Researcher: The target is a DRBM domain-containing protein from Eubacteriales: MEARKAACKLAYEYIEKNHLYLTISDEIEEPSKEMAINQLEMLARRGYFAIPEYKYLKRHNENGNPVWEVHCYINEAPCSFYKIASSKKEAKKAVAYKMLQYVLENWN

The starting nanobody, numbered sequentially along its chain, is: QVQLVESGGGLVQVGGSLRLSCVVSGSVPIILLMGWYRQAPGKRREMVADIGGDGTKDYAGSVKGRFTISRDNAKKTSYLQMNNVKPEDTGVYYCRLVSKEDYWGQGTQVTVSS

This is the structural model for those sequences.
């Protein structure tokens, strides 16, 4: 027990000291709504999950005005998200940011 | 091949309760959202409630506090519990499923009478 604990601790300290760890949270310095689409794609290309998929649907809000409903899902994720905004791009950024927050908190 | 089957509609007294069910038959690769819409004669189809892939629920302002949406993933079923119904709740209620495709049920009539 003591020898195994000591060996594990030394390996962990070596990994941290030499920046040899690769966790999903280490890949993103500053998560942001503006960059979330690109940040999710980068994480996927580095092998954490498949390329995120988006589904775009037109809706109308309570006032009858057109809005965009955009879903984001990742094959390996147990849940998906959607957001609504007046433009497709803003809805996509919002839902990508929601997914990014989810994967950074839960993917480890 | 994918079908949405609504049930539970009918006649209900003002202030009463009704529970709608929607069962997804067939295979879908993913369920992104299940929801309920309604349409009264001469009006647009409007969102009533939905539940997203993360379990987040959303309601139209006119039904908030009176209606509750829920989902049973094992049965691939959504439920709309309608409490304290009002005459303006009368209409055809449609189940919605968002997957790779966007699916709608045939609709079930709800009639609120005095």
């Amino acid at each position: 027990m003591e020898a195994r604990k000591a060996a594990c601790k030394l390996a962990y300290e070596y990994i941290e000291k030499n920046h040899l760890y690769l966790t999903i949270s280490d890949e993103i310095e500053e998560p942001s709504k503006e960059m979330a689409i690109n940040q999710l794609e980068m994480l996927a290309r580095r092998g954490y999950f498949a390329i995120p998929e988006y589904k775009y649907l037109k809706r109308h809000n309570e006032n009858g005005n057109p809005v965009w409903e955009v879903h984001c899902y990742i094959n390996e994720a147990p849940c998906s998200f959607y957001k609504i905004a007046s433009s497709k791009k803003e809805a996509k950024k919002a839902v990508a940011y929601k997914m990014l927050q989810y994967v950074l908190e839960n993917w480890n | 091949q994918v079908q949405l089957v609504e049930s539970g509609g009918g006649l209900v007294q003002v202030g009463g309760s009704l529970r709608l069910s929607c069962v997804v038959s067939g295979s879908v690769p993913i369920i992104l959202l299940m929801g309920w819409y309604r349409q009264a004669p001469g009006k647009r189809r409007e969102m009533v409630a939905d539940i997203g892939g993360d379990g987040t629920k959303d309601y139209a302002g006119s039904v908030k506090g009176r209606f509750t949406i829920s989902r049973d993933n094992a049965k691939k079923t959504s439920y709309l519990q309608m409490n304290n119904v009002k005459p303006e709740d009368t209409g055809v209620y449609y189940c919605r499923l968002v997957s790779k495709e966007d699916y709608w049920g045939q609709g079930t009539q709800v009639t609120v009478s005095s």

How does it sit?

Modeller: All structures and binding effects here are computed, and none is experimentally tested. The nanobody lies across the target's strands. Its Ile30, Leu32 and Leu33 in CDR1 and Val98 in CDR3 cover a patch formed by target Lys55, Leu57, His71, Tyr73 and Tyr82. Binder Asp50, Arg96 and Lys100 form salt bridges with target Arg59, Glu69 and Glu53, respectively.

Researcher: What do p.Thr56Ser, p.Arg96Glu and p.Lys100Arg do to the nanobody?

Modeller: The design is predicted to bind far worse, with no reliable placement. Binder Thr56 has no stable contact to lose, but the other substitutions both alter salt-bridging residues. Their effects cannot be separated here.

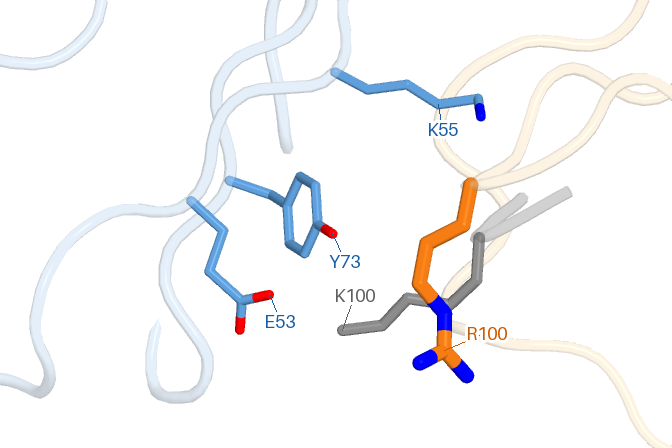
p.Lys100Arg is overlaid on the parent pose near target Glu53, Lys55 and Tyr73, with the old side chain gray, the new orange and target residues blue. These views use one predicted model apiece and draw its polar contacts as dashes; the description keeps to bonds found in a majority of the models.

Researcher: And p.Arg96Glu alone?

Modeller: The calculation strongly disfavors it and finds no dependable pose. Binder Arg96 lies near target Arg59, so reversing its charge might look helpful. However, glutamate probably turns the salt bridge with target Glu69 into repulsion.

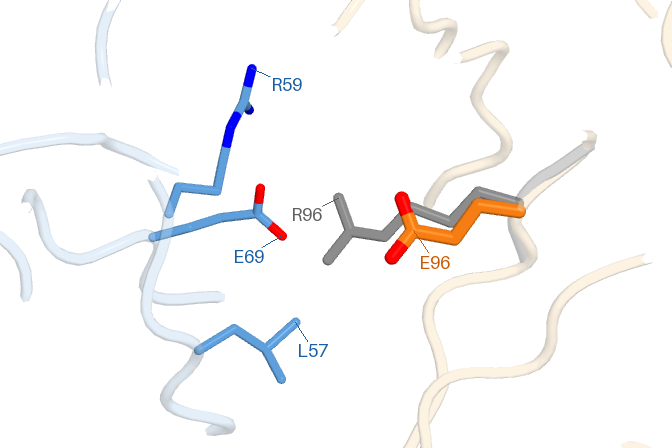
p.Arg96Glu is overlaid on the parent pose beside target Leu57, Arg59 and Glu69.

Researcher: What about p.Asp50Tyr in CDR2?

Modeller: It is predicted to bind much worse, without a settled pose. The parent's aspartate pairs with target Arg59 and hydrogen-bonds to target Tyr82. A neutral ring cannot supply that charge and may crowd the site.

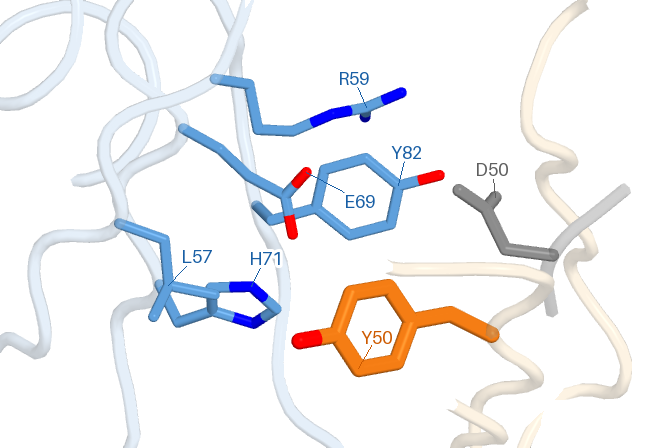
p.Asp50Tyr is shown with target Arg59, Glu69 and Tyr82.

Researcher: How do p.Arg96Gln, p.Val98Thr and p.Asp102Leu fare in CDR3?

Modeller: They are heavily disfavored by the calculation, and the placement is uncertain. Glutamine lacks the charge to pair with target Glu69, while threonine adds polarity where valine rests against target Lys55, Leu57 and His71. Either could matter. Binder Asp102 only grazes the target.

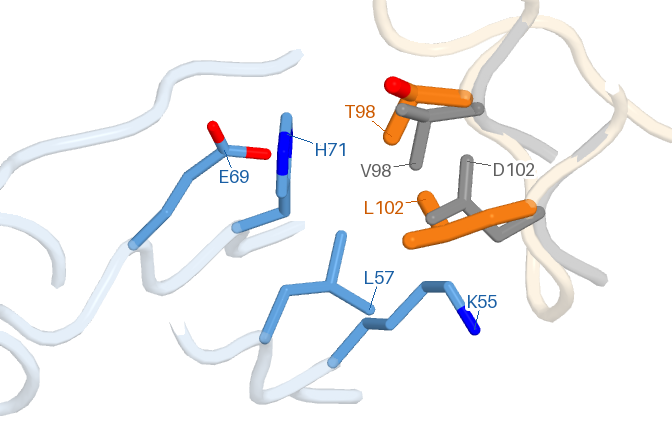
p.Val98Thr and p.Asp102Leu are overlaid on the parent pose near target Lys55, Leu57 and His71.

Researcher: What happens with p.Lys100Ser?

Modeller: Predicted binding is about unchanged, so the parent sequence stays. Serine keeps the backbone hydrogen bond to target Lys55 but loses the Glu53 salt bridge and Tyr73 contact. Elsewhere, binder Asp50 and Asp54 lose interactions, while binder Arg44 and Asp102 gain contact with target Glu62 and Leu57. The lysine side chain appears dispensable.

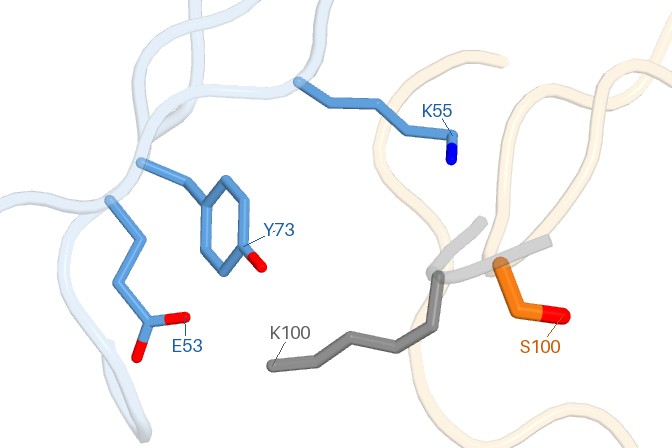
p.Lys100Ser is shown with target Glu53, Lys55 and Tyr73.

Researcher: And p.Leu32Ser, p.Gly53Tyr and p.Asp54Val?

Modeller: The calculation rates this about level with the parent sequence, which is retained. The pose differs, though. Binder position 32 leaves target Lys55, His71 and Tyr73 to hydrogen-bond with target Tyr102. Binder Val54 meets target Glu105 instead of Ser80 and Phe81, and binder Tyr53 brushes target Asn106. This says little about tolerance at the original site.

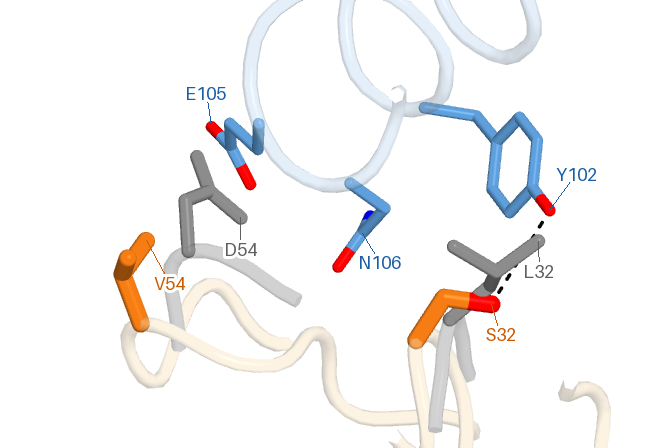
p.Leu32Ser and p.Asp54Val appear near target Tyr102, Glu105 and Asn106, with the old binder overlaid on the new pose.

Researcher: What does p.Asp102Glu do?

Modeller: It is predicted to bind better and becomes the parent sequence. Aspartate only skims target Lys55 and Leu57, whereas glutamate rests against Leu57. Its extra methylene probably supplies the reach while preserving the charge.

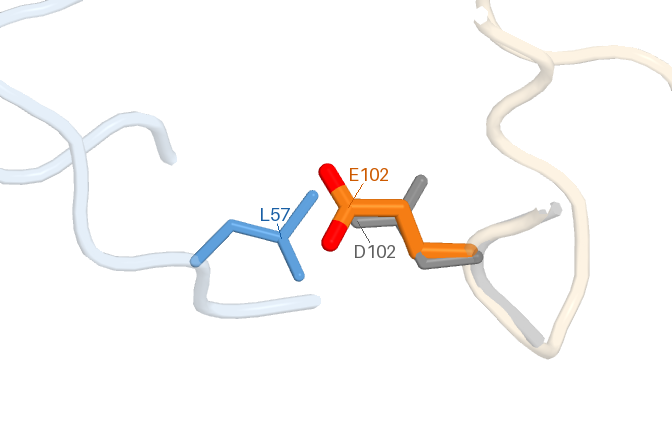
p.Asp102Glu is shown beside target Leu57.

Researcher: How about p.Leu32Ile, p.Arg96Leu and p.Ser99Asp?

Modeller: Predicted binding is far worse, with no credible pose. Removing the salt bridge to target Glu69 is a plausible cause. Isoleucine also changes the shape presented to target His71 and Tyr73, and aspartate adds charge at a marginal contact with target Lys55.

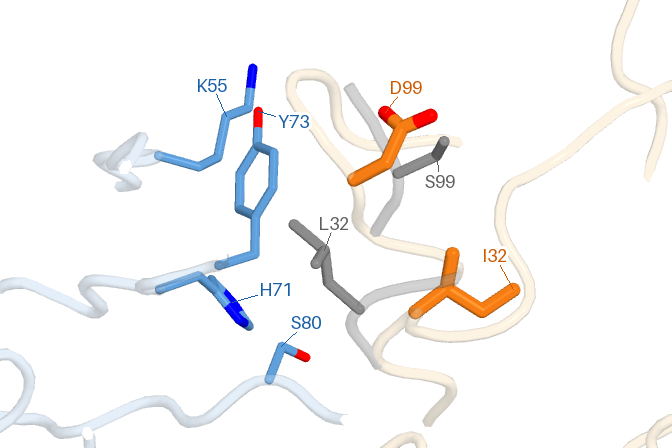
p.Leu32Ile and p.Ser99Asp are overlaid on the parent pose near target Lys55, His71 and Tyr73.

Researcher: And p.Arg96Glu on this parent sequence?

Modeller: It is again strongly disfavored by the calculation, leaving the pose unresolved. Binder Glu102 evidently cannot compensate for losing the positive partner of target Glu69.

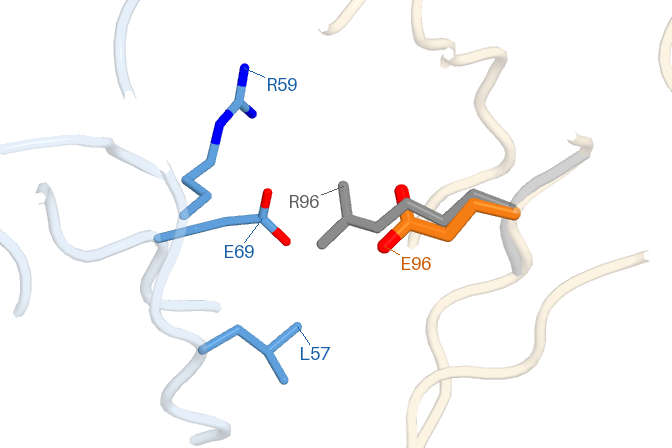
p.Arg96Glu is overlaid on the parent pose with target Leu57, Arg59 and Glu69.

Researcher: What comes of p.Leu32Tyr, p.Gly52Glu and p.Ser99Arg?

Modeller: The design is predicted to bind much worse and has no trustworthy placement. Each side chain grows. Tyrosine may crowd target His71 and Tyr73, glutamate may not fit beside target Tyr82, and arginine could repel target Lys55.

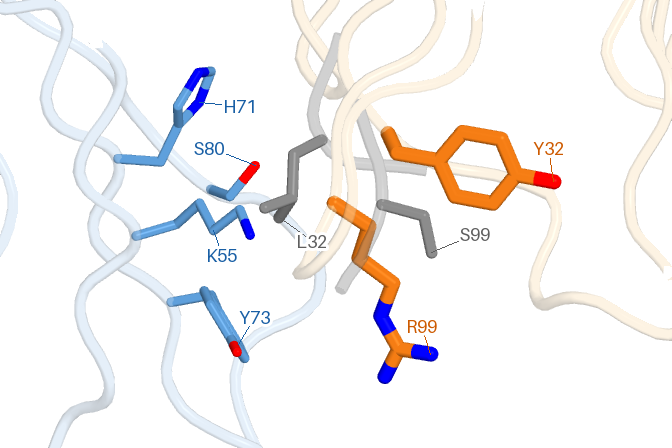
p.Leu32Tyr and p.Ser99Arg are overlaid on the parent pose near target Lys55, His71 and Tyr73.

Researcher: What about p.Lys57Leu, p.Asp58Glu and p.Lys100Arg?

Modeller: The calculation favors them, and all enter the parent sequence. Binder Glu58 keeps aspartate's hydrogen bond to target Tyr82 and adds a salt bridge to target Arg59, plausibly through longer reach. Binder Arg100 retains the links to target Glu53 and Lys55 but loses the Tyr73 contact. Binder position 57 makes no lasting contact either way. No substitution can be credited alone.

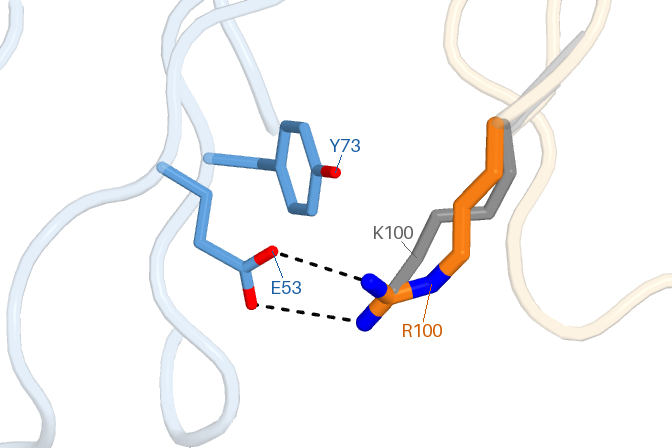
p.Lys100Arg is shown with target Glu53 and Tyr73.

Researcher: And p.Leu32Val, p.Thr56Ile and p.Glu58Ala?

Modeller: This design is predicted to bind far worse, with no convincing pose. Valine may fall short of target His71 and Tyr73, and alanine cannot keep the polar links to target Arg59 and Tyr82. Binder Thr56 has little contact to lose.

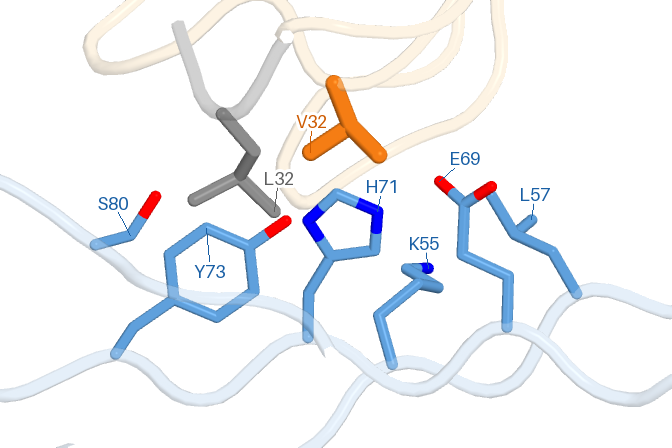
p.Leu32Val is shown with target residues including Lys55, His71 and Tyr73.

Researcher: How do p.Pro29Ser, p.Asp50Glu and p.Thr56Ser fare?

Modeller: Together they are predicted to bind better and are carried forward. Binder Glu50 keeps the salt bridge to target Arg59 and adds a hydrogen bond to target Tyr82, despite remaining near the like-charged target Glu69. Both serines have little or no contact. Elsewhere, hydrogen bonds form from binder Gly53 to target Ser80 and binder Arg100 to target Tyr73, while those from binder Glu58 and Gly61 disappear. The gain may reflect this wider adjustment.

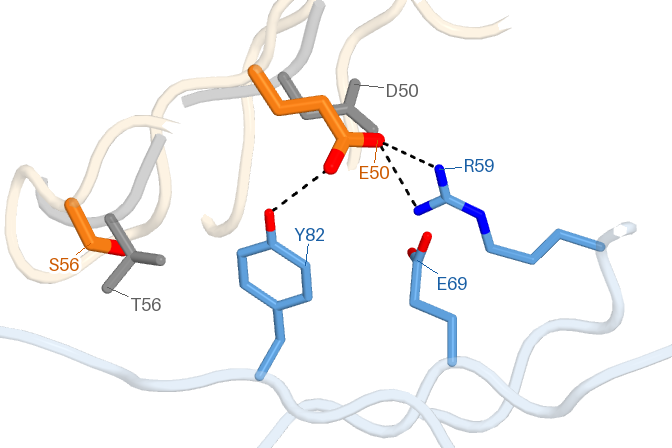
p.Asp50Glu and p.Thr56Ser are shown with target Arg59, Glu69 and Tyr82.

Researcher: What about p.Glu50Asp, p.Gly53Ser and p.Arg100Lys?

Modeller: The calculation strongly disfavors them. Binder Asp50 still pairs with target Arg59 but loses target Tyr82, and binder Lys100 loses target Glu53 and Tyr73. Binder Ser53 hydrogen-bonds to target Ser80, but the backbone-to-backbone bonds from binder positions 53 and 54 are gone. New contacts from binder Glu58 and Gly61 apparently do not compensate.

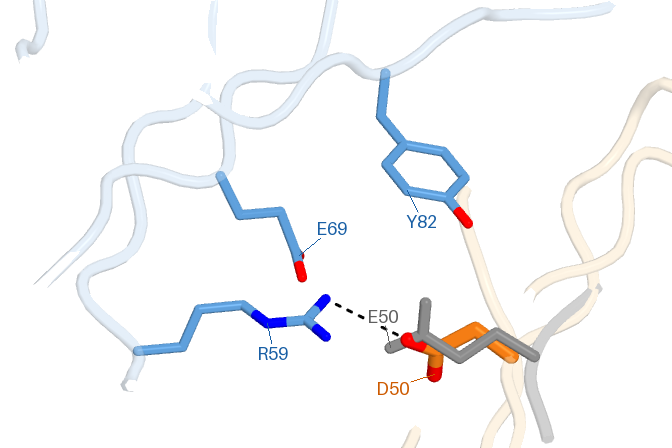
p.Glu50Asp is shown with target Arg59, Glu69 and Tyr82.

Researcher: And p.Leu32Asn, p.Asp54Tyr and p.Glu102Asp?

Modeller: They are predicted to bind much worse, with the placement in doubt. Asparagine puts a polar group against target His71 and Tyr73, tyrosine may disturb the fit along target Cys79 to Phe81, and aspartate shortens the reach toward target Leu57.

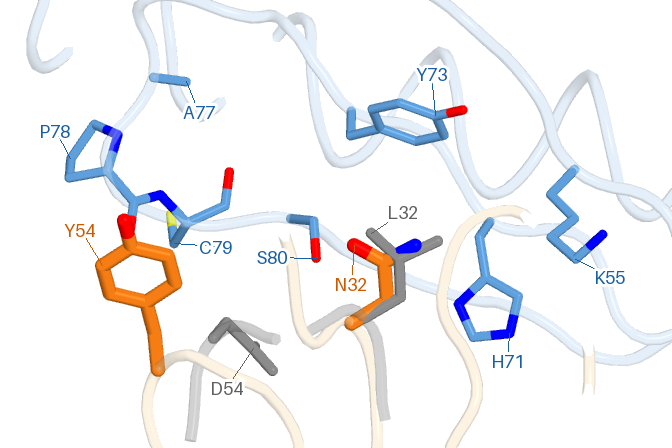
p.Leu32Asn and p.Asp54Tyr are overlaid on the parent pose near target His71, Tyr73, Cys79 and Ser80.

Researcher: What follows from p.Glu50Asp, p.Asp54Glu and p.Glu101Thr?

Modeller: Predicted binding is far worse, and no reliable pose emerges. Shortening binder position 50 may cost the bond to target Tyr82, while lengthening position 54 may unsettle its backbone pairing with target Ser80. Binder Glu101 only brushes target Lys55.

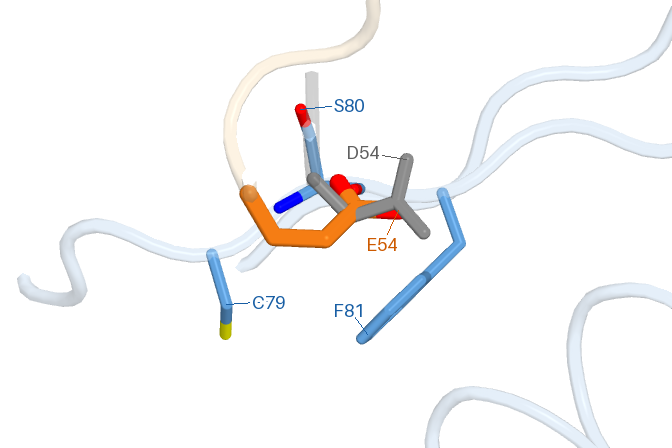
p.Asp54Glu is shown with target Cys79, Ser80 and Phe81.

Researcher: How about p.Gly53Ser, p.Ser56Asp and p.Ser99Glu?

Modeller: These are sharply disfavored by the calculation, without a clear pose. Glycine's flexibility may help the backbone meet target Ser80. The new acids replace marginal contacts with target Tyr82 and Lys55, which offer little explanation.

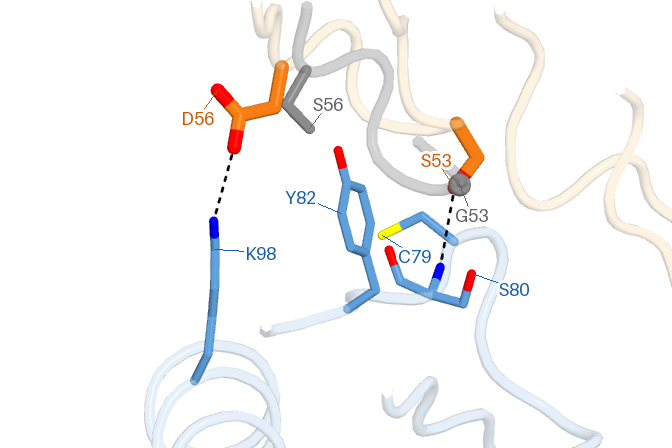
p.Gly53Ser and p.Ser56Asp are shown with target Cys79, Ser80, Tyr82 and Lys98.

Researcher: And p.Glu50Asp, p.Glu58Asp and p.Glu102Tyr?

Modeller: The design is predicted to bind far worse and cannot be placed reliably. Both acids near target Tyr82 become shorter, and a bulky ring replaces the glutamate against target Leu57. Their separate effects are unknown.

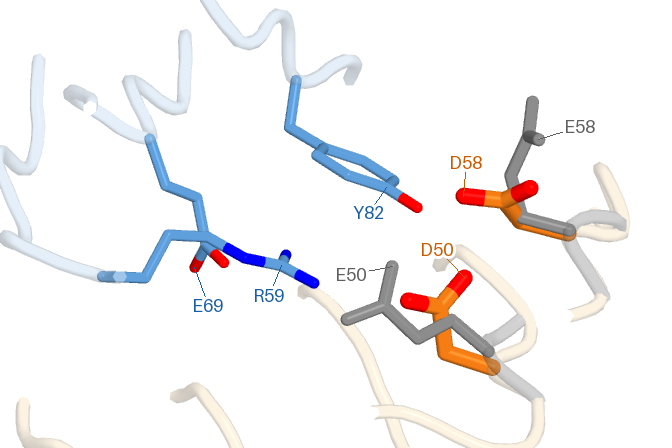
p.Glu50Asp and p.Glu58Asp are overlaid on the parent pose near target Arg59, Glu69 and Tyr82.

Researcher: Which design is best overall?

Modeller: The one carrying p.Pro29Ser, p.Asp50Glu, p.Thr56Ser, p.Lys57Leu, p.Asp58Glu, p.Lys100Arg and p.Asp102Glu. It is predicted to bind far better than the start, with a confidently modeled interface.

Its sequence is: QVQLVESGGGLVQVGGSLRLSCVVSGSVSIILLMGWYRQAPGKRREMVAEIGGDGSLEYAGSVKGRFTISRDNAKKTSYLQMNNVKPEDTGVYYCRLVSREEYWGQGTQVTVSS

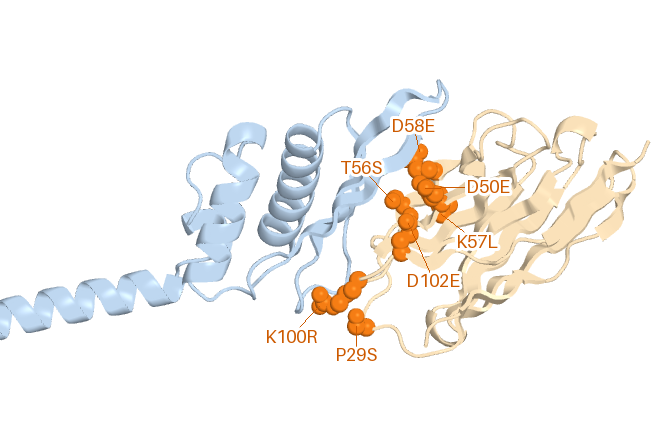
The whole complex shows the target in pale blue, the binder in pale orange and side chains differing from the start as orange spheres.

Researcher: What does this target want from a binder?

Modeller: The predictions favor complementary charges: binder Arg96 against target Glu69, and an acid at binder position 50, with glutamate in the best design, against target Arg59 and Tyr82. They also favor glutamate at binder position 102, reaching target Leu57.

With less direct evidence, they support keeping nonpolar binder Ile30, Leu32, Leu33 and Val98 over the patch around target His71 and Tyr73, and binder Gly53 and Asp54 along target Ser80. Binder Arg100 links to target Glu53 and Tyr73, although serine is tolerated there in the starting design.

The clearest things to avoid are charge reversal at binder position 96 and tyrosine at position 50. Reshaping binder Leu32 or Gly53 also looks risky, but that evidence comes only from combined substitutions.